The target was ribosome maturation factor RimP from Actinomycetaceae.

Target sequence: MAHPARDARLEELLGPVVAREDLELDTVVRTRSGGTPLVRVTVDTPLVEGAGEQARVDSDTLAAVSRAVSAALDRADPIDGEYLLEVSTPGAERELTEPRHWKRQVGLPVRVKLRDGGHVSGRVRAADDVSATLETDGGTTTIEYANMKKARARVELGSKD

Starting minibinder sequence: SSNELQLISKYWKDGNGKDVFRLLRFPKKLFASGELPKKLEDIFIRIAMKEFGMTEEEAKKYLEKNKKFYKKLQ

Co-folded model of the target and the binder:
Amino acid sequence: MAHPARDARLEELLGPVVAREDLELDTVVRTRSGGTPLVRVTVDTPLVEGAGEQARVDSDTLAAVSRAVSAALDRADPIDGEYLLEVSTPGAERELTEPRHWKRQVGLPVRVKLRDGGHVSGRVRAADDVSATLETDGGTTTIEYANMKKARARVELGSKD
Amino acid sequence: SSNELQLISKYWKDGNGKDVFRLLRFPKKLFASGELPKKLEDIFIRIAMKEFGMTEEEAKKYLEKNKKFYKKLQ
């Protein structure tokens, strides 16, 4: 199984709540922390196609959406027992599993593991719903998402490159 | 806003650059019959102490705030 335990019903509930805070819901995952049930809500700034590097979620915005999510969960009361609610931004080296993740990565570096065993590293030049085009040391290459085994955002190591 | 329950929370930035905000939650339905079972109160206190660094006294006080808040929502 490649995907974590996403909760589609909670995503449907919380998507509009997050959107009202001018954010985009990435995922809602149910998991555990030290034996305690954990609901992890990942949020990001709305994707602006063609804008290059996307804005980041600041801490005040994260706190506000966390309170809104908490209030929505109070109102709907969809979970029976105690739990930790976590609202977080994506990590700098997030896994890219959907076209929208790739579209956000335009202009930024990635590393791709291909289903045939090869690896490709480069900067995303373009991304659509079925493929991404990378600028690599060997030139431009287009890779369909279906041919990717795993893909991950990479941190830029130098600001002057 | 100022109208919300003041929840137990903890913020940090992790080693991968994620901003993380965590809250301890009890569903309001657990309070609907009035008293929370002792077992669940003990669980709340344990989590508040372990995950959020509260003293037992602080955890008990916070539990009582949750009880009052959810009664008002009835």
């Amino acid at each position: 199984m490649a995907h974590p335990a996403r909760d589609a019903r909670l995503e449907e509930l919380l998507g509009p709540v997050v959107a009202r805070e001018d954010l985009e819901l990435d995922t809602v995952v149910r998991t555990r922390s030290g034996g305690t049930p954990l609901v992890r809500v990942t949020v990001d700034t709305p994707l602006v196609e063609g804008a290059g590097e996307q804005a980041r979620v600041d801490s005040d915005t994260l706190a506000a959406v966390s309170r809104a999510v908490s209030a929505a969960l109070d109102r709907a009361d969809p979970i029976d027992g105690e739990y930790l609610l976590e609202v977080s931004t994506p990590g700098a080296e997030r896994e890219l599993t959907e076209p929208r993740h790739w579209k956000r990565q335009v202009g930024l570096p990635v590393r791709v593991k291909l289903r045939d065993g090869g690896h490709v590293s480069g900067r995303v030049r373009a991304a659509d719903d079925v493929s991404a085009t990378l600028e690599t040391d060997g030139g431009t290459t287009t890779i369909e998402y279906a041919n990717m085994k795993k893909a991950r955002a990479r941190v830029e190591l130098g600001s002057k490159d | 806003s100022s109208n919300e329950l003041q929840l137990i929370s903890k913020y940090w930035k992790d080693g991968n650059g994620k901003d993380v905000f965590r809250l301890l939650r009890f569903p309001k339905k657990l309070f609907a019959s009035g008293e929370l079972p002792k077992k669940l109160e003990d669980i709340f206190i344990r989590i508040a102490m372990k995950e959020f660094g509260m003293t037992e006294e602080e955890a008990k006080k916070y539990l009582e705030k949750n009880k009052k808040f959810y009664k008002k929502l009835q």

All structures and outcomes here were predicted by models, and none was tested experimentally.

The first candidate, R22F, was likely a major setback for binding. In the starting design, R22 on the binder's second strand formed a salt bridge with target E86 and a hydrogen bond with target S33, although it also lay near the like charge of target R40. With phenylalanine there, no reliable complex emerged. The ring could supply neither polar interaction, which probably outweighed any relief of repulsion.

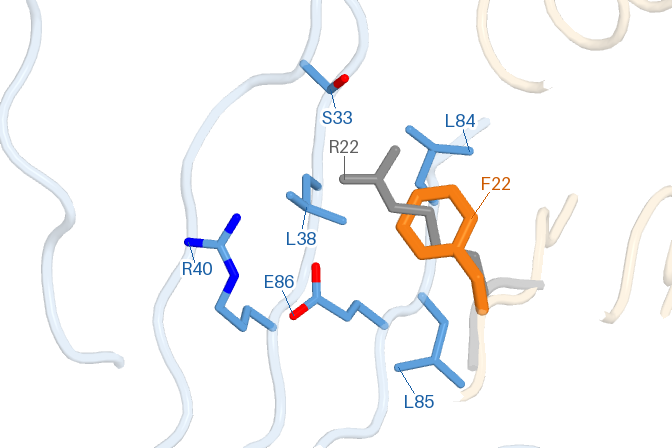
R22F near target S33, R40 and E86, with the old side chain in gray, the new one in orange and target residues in blue. In every panel, a dashed line is a polar contact in that particular model; a bond that most other predictions lack is treated as absent in the text.

What R22K+R25E+P27S produced was much weaker predicted binding, with no dependable placement on the target. All three substitutions lay on the second strand. Binder R25 had formed a salt bridge with target D74 and hydrogen bonds with target S70 and Y83, while binder P27 had rested against target I79, D80, G81 and Y83. Reversing the charge opposite the aspartate was a plausible cause, but its effect was not isolated.

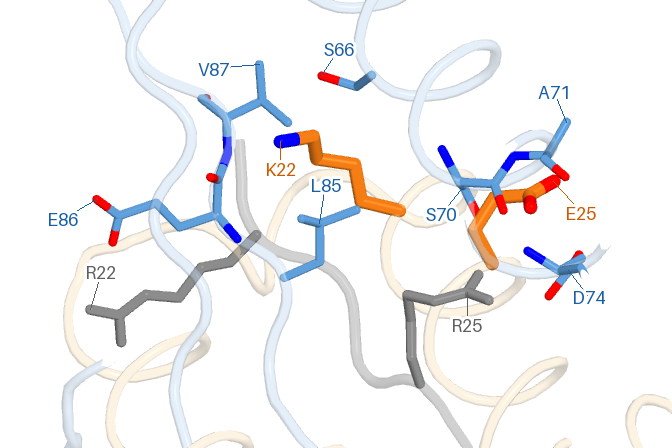
R25E and R22K with target S70, D74, L85 and E86.

With E4Y in place, the binder was predicted to outperform the starting design. Glutamate at this first-strand position had only grazed target R67. Tyrosine lay against target G81 and Y83 and hydrogen-bonded to the backbone of target I79 and G81, suggesting a use for both its ring and its hydroxyl. Binder S2 and N3 gained hydrogen bonds to target D74 and D77, respectively, although binder K28 and K29 gave up contacts with the latter. This candidate became the working design.

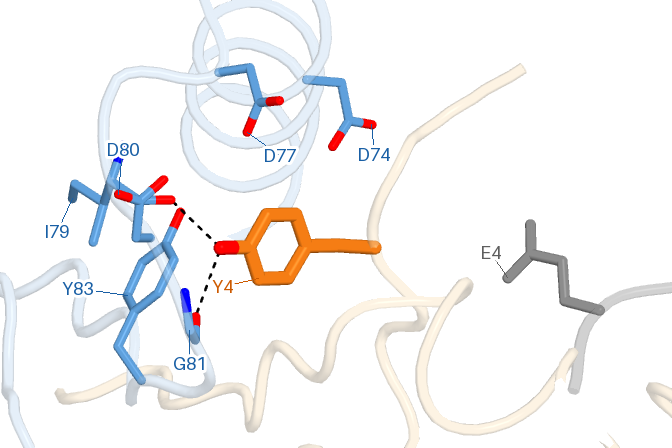
E4Y with target I79, G81 and Y83.

In the modelled complex, L24V was an affinity-reducing change. Both leucine and valine at this second-strand position touched target L84, and binder K18 gained a contact with target P90, so the contacts did not explain the decline.

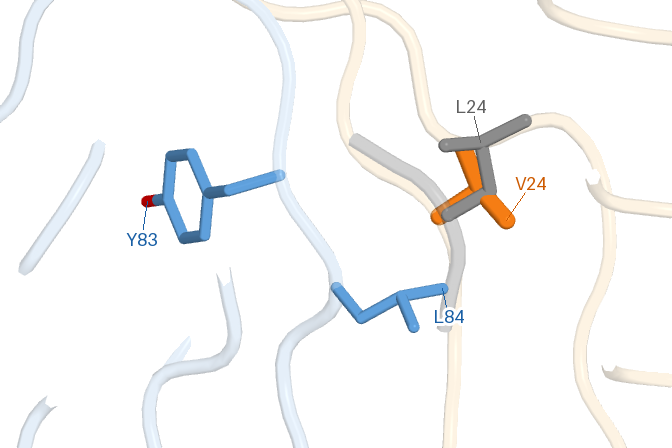
L24V beside target Y83 and L84.

Under P27Y, predicted affinity for the target went down sharply. In the working design, the proline ended the second strand and sat against target G81 and E82. The tyrosine variant could not be placed with confidence, perhaps because this spot depended on proline's compact ring or its constrained backbone.

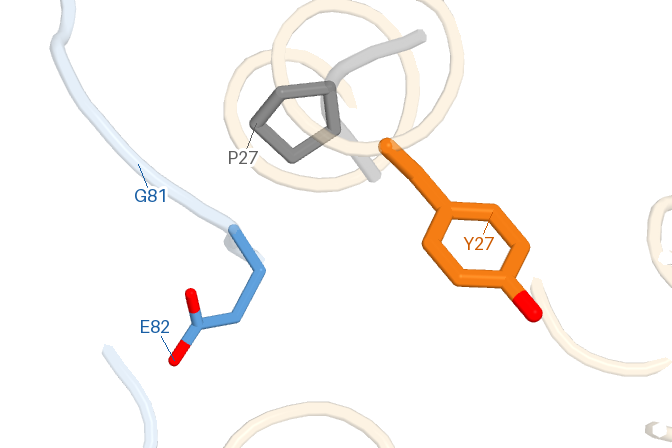
P27Y beside target G81 and E82.

Y11F+N16Y+D19G was likely a setback for binding. On the first strand, F11 kept the contacts with target S59 and L62. In the following loop, Y16 touched target A92 and V155 but lacked asparagine's hydrogen bonds to the backbone of target A92 and E93. On the second strand, G19 retained the backbone bonds to target T89 but lost the packing against it. Either the missing interactions or glycine's flexibility could have been responsible.

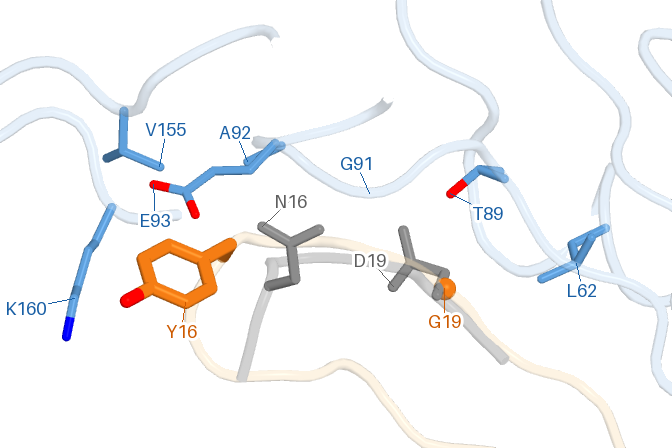
D19G and N16Y with target T89, A92, E93 and V155.

What P27A produced in the model was far weaker binding. Alanine replaced the ring that had met target G81 and E82, and no trustworthy bound arrangement remained. Since a small residue fared poorly just as a large one had, crowding alone was an unlikely explanation, and proline's particular shape or rigidity seemed to matter.

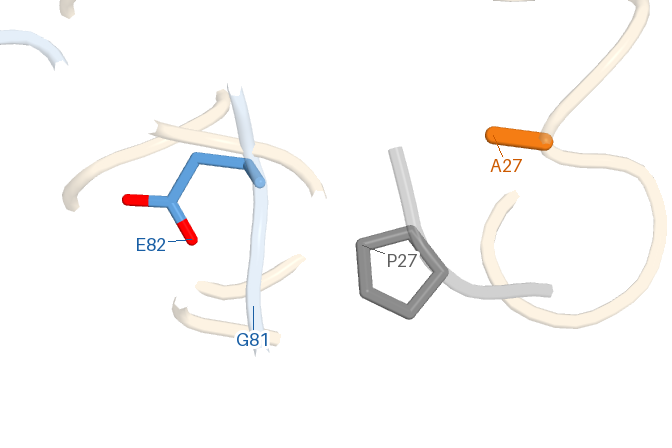
P27A beside target G81 and E82.

With D19I in place, the binder was predicted to match the working design. Isoleucine preserved the backbone hydrogen bonds to target T89 and shifted its packing to target D58 and L62, while binder Y11 lost contact with that leucine. The gains and losses may have cancelled, and D19 was retained.

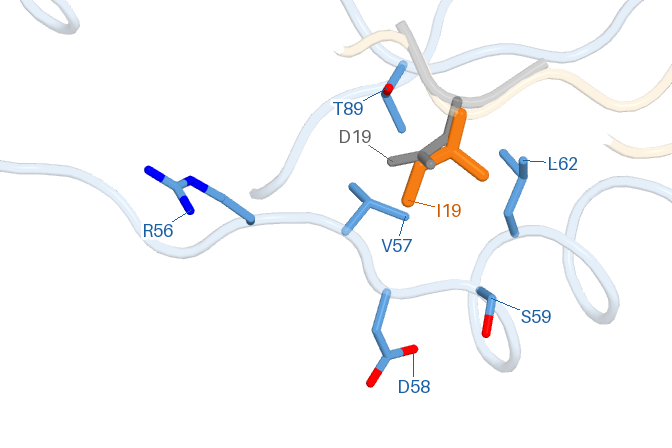
D19I with target D58, L62 and T89.

For the computed complex, F21D was a strongly affinity-reducing change. Binder F21, in the middle of the second strand, had pressed against L62 and S66 of a target helix while pairing its backbone with target V87. The aspartate variant gave no credible complex, consistent with the cost of removing a large hydrophobic ring and partly burying a charge in its place.

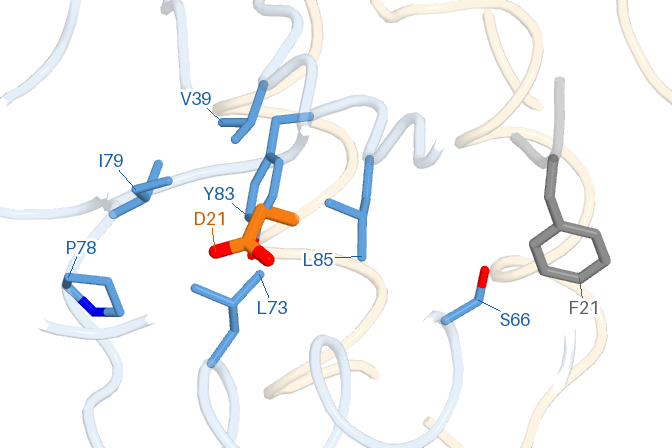
F21D with target S66, L73, Y83 and L85.

Under L23H, predicted affinity went up substantially. Histidine kept leucine's backbone pairing and packing with target L85 and added a hydrogen bond to target S66. It apparently suited a second-strand site bordered by both a hydrophobic side chain and a hydroxyl. Farther along the strand, binder K18 shifted onto target S88 and P90, and binder D19 added a hydrogen bond to target T89. The working design now carried E4Y+L23H.

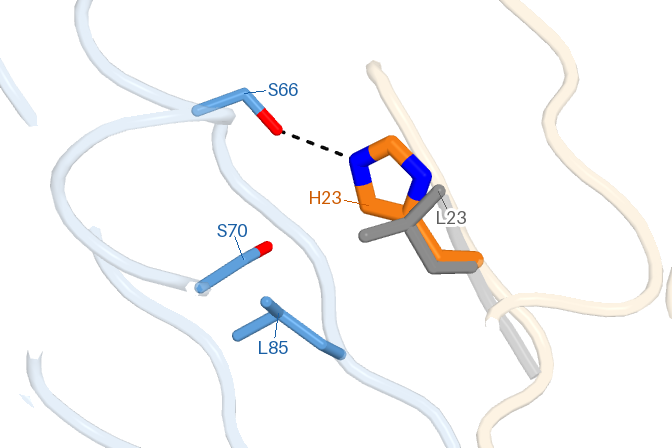
L23H with target S66, S70 and L85.

Q6I+K39E+E51Y was predicted to be a setback. Isoleucine on the first strand lost glutamine's hydrogen bond to target S70. In the binder's first helix, position 39 had no lasting target contact in either form, while Y51 kept the contacts with target S33 and L84 and added a bond to the serine's backbone. Binder D19 and R46 also lost hydrogen bonds, and no single substitution could be blamed.

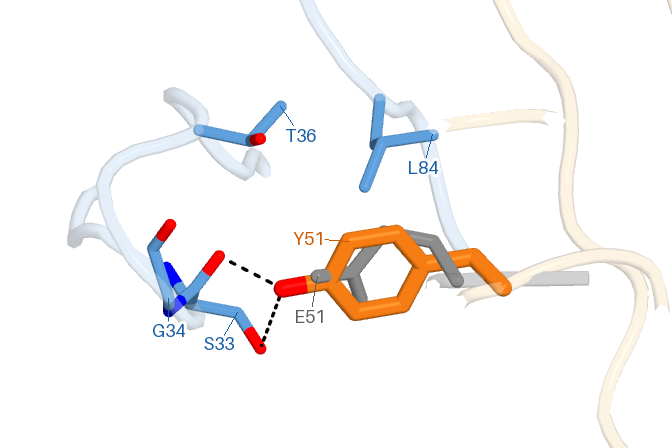
E51Y with target S33, G34, T36 and L84.

What E51H produced was essentially unaltered predicted binding. Histidine still lay against target S33 and L84, but hydrogen-bonded to the serine's backbone instead of its side chain. The negative charge therefore seemed dispensable, although the working design kept E51 at this stage.

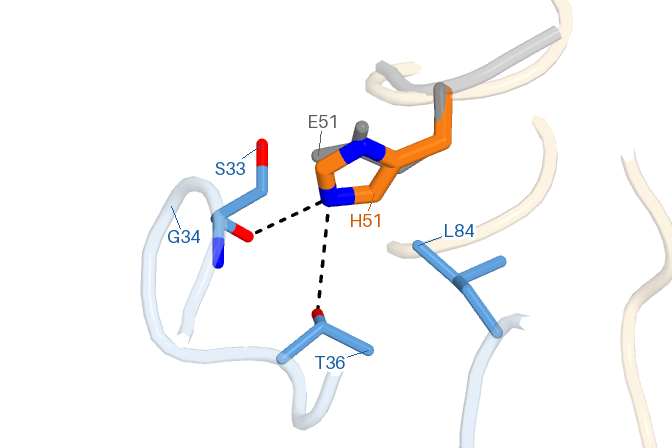
E51H with target S33, G34, T36 and L84.

With H23M in place, the binder was expected to underperform the working design. Methionine touched target S66 and L85 and maintained the backbone pairing, but the hydrogen bond to the serine disappeared, as did bonds from binder Q6 and D19. Both leucine and methionine thus ranked below histidine, supporting the inference that a polar partner for target S66 was worth more than packing alone.

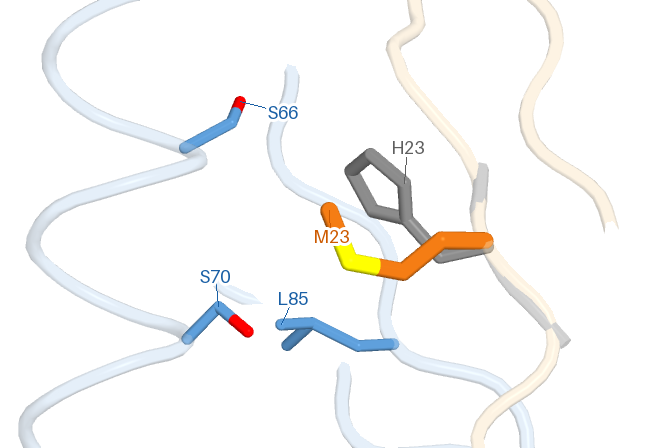
H23M with target S66, S70 and L85.

In the predicted complex, L24A was an affinity-neutral change and was not carried forward. Alanine only brushed target Y83 and L84, while binder I43 and R46 gained contacts with target E82 and T36, respectively, perhaps in compensation. Valine had been unfavorable in an earlier working design, so side-chain size alone did not account for this position.

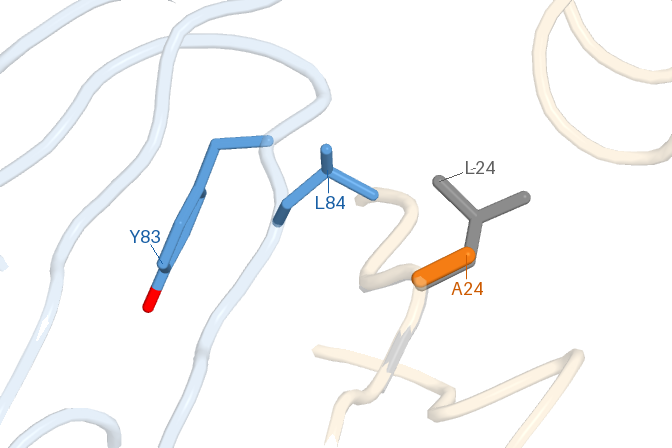
L24A beside target Y83 and L84.

Under Q6V, computed affinity held steady. Valine gave up the hydrogen bond to target S70 and made no persistent contact of its own, suggesting that this bond contributed little overall. The working design kept Q6.

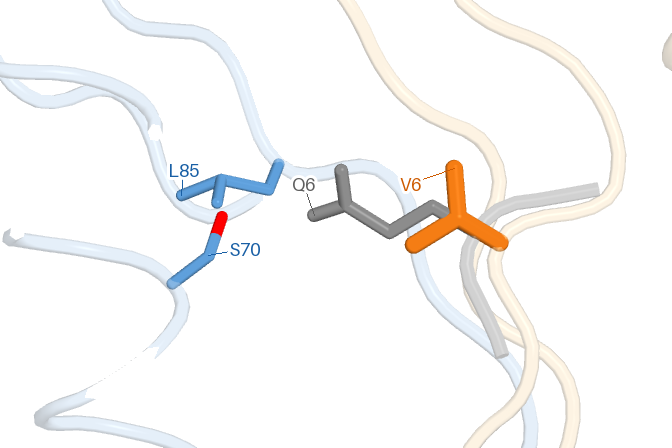
Q6V with target S70 and L85.

R46S was likely a wash for binding and was not adopted. Arginine had reached from the binder's first helix to the backbone of target G34, whereas the shorter serine made no stable contact. A hydrogen bond from a long, flexible side chain may have barely repaid the cost of holding that side chain still.

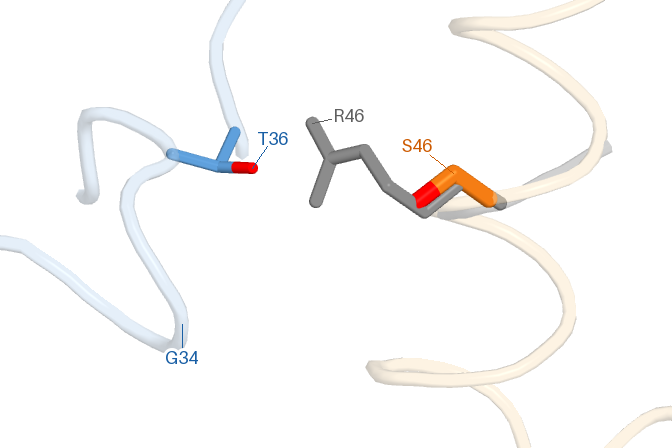
R46S with target G34 and T36.

What D19S+V20M+L24V produced was much weaker modelled binding. Binder S19 kept the backbone bonds to target T89 but lost aspartate's side-chain bond and packing. Binder M20 reached target S88 as well as E86, and binder V24 still touched target L84. L24V had been unfavorable alone and may have contributed, but the shares of these three second-strand substitutions remained unresolved.

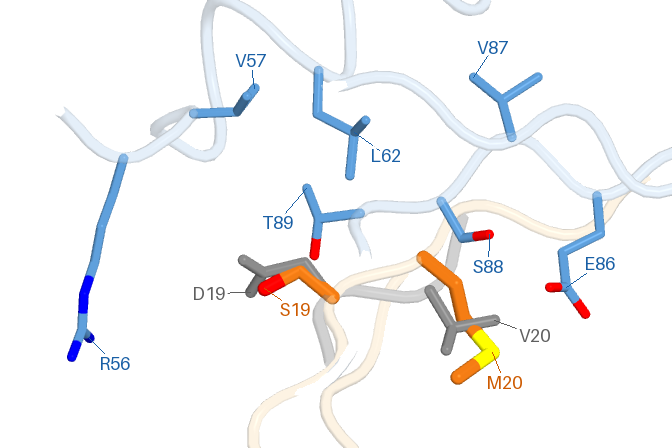
D19S and V20M with target E86, S88 and T89.

With L24P in place, the binder was predicted to fall far short of the working design. Proline touched target L84 just as leucine had, so that contact offered no explanation. Proline lacks a backbone NH and fits poorly within a regular strand, and it may have strained the segment where binder H23 and R25 paired with target L85 and Y83.

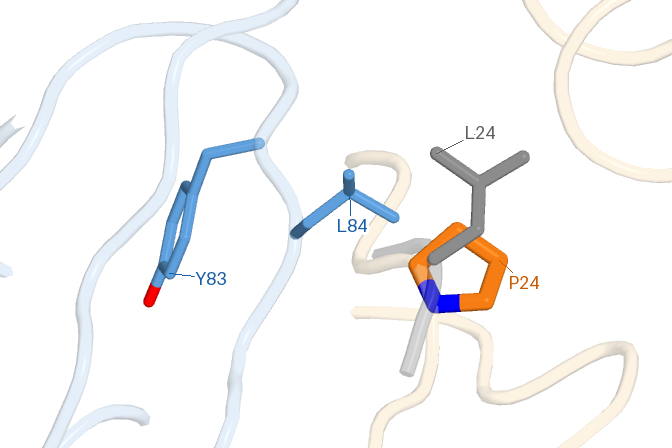
L24P beside target Y83 and L84.

For the binder in complex with the target, L40Y+E51H+Y62Q was predicted to be an affinity-enhancing change. In the first helix, Y40 lightly touched target E82, where leucine had made no lasting contact, and H51 again bonded to the backbone of target S33. Position 62 in the binder's second helix had no sustained target contact before or after. Binder K18, R22 and I43 gained packing against target G91, E86 and E82, respectively, while a few other contacts lapsed. Because E51H alone had been neutral, the gain presumably involved the other substitutions or the combination, but the contacts did not settle how. All three were kept.

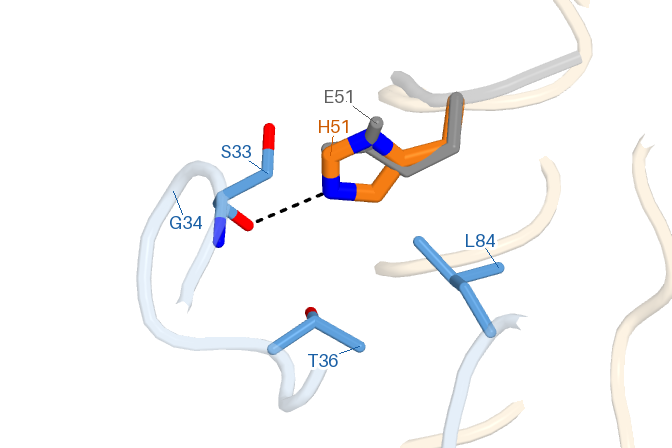
E51H among target S33, G34, T36 and L84.

The best design overall therefore carried E4Y+L23H+L40Y+E51H+Y62Q, and its predicted binding was far better than that of the starting design, with a confidently modelled interface.

Final sequence: SSNYLQLISKYWKDGNGKDVFRHLRFPKKLFASGELPKKYEDIFIRIAMKHFGMTEEEAKKQLEKNKKFYKKLQ

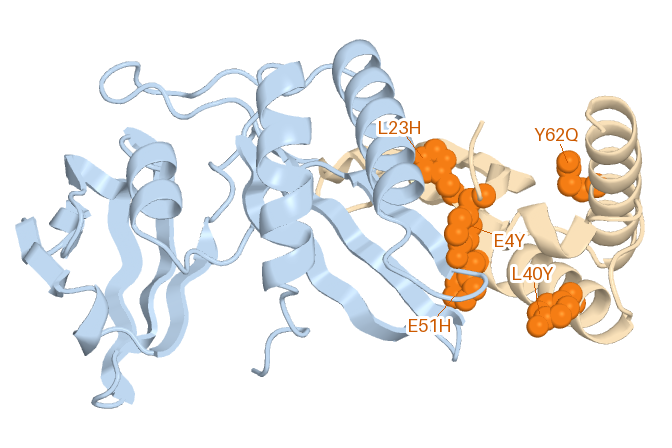
The whole final complex, with the target in pale blue, the binder in pale orange and side chains that differ from the start as orange spheres.

Taken together, the predictions favored a binder whose second strand ran along the target's Y83 to T89 segment, paired through the backbone of binder positions 19, 21, 23 and 25. On that strand they favored a hydrophobic ring at 21 against target L62, histidine at 23 to bond with target S66, and proline at 27 beside target G81 and E82. Arginines at binder positions 22 and 25 complemented target E86 and D74, although position 25 was never varied alone. Beyond the strand, the models preferred tyrosine at binder position 4, reaching the target loop at I79 and G81, and the helix substitutions L40Y+E51H+Y62Q as a group.

Binder positions 6, 19, 46 and 51 each tolerated a single substitution with little predicted effect, and position 24 tolerated alanine. The predictions argued against phenylalanine at binder position 22, aspartate at 21, leucine or methionine in place of histidine at 23, valine and especially proline at 24, and giving up the proline at 27.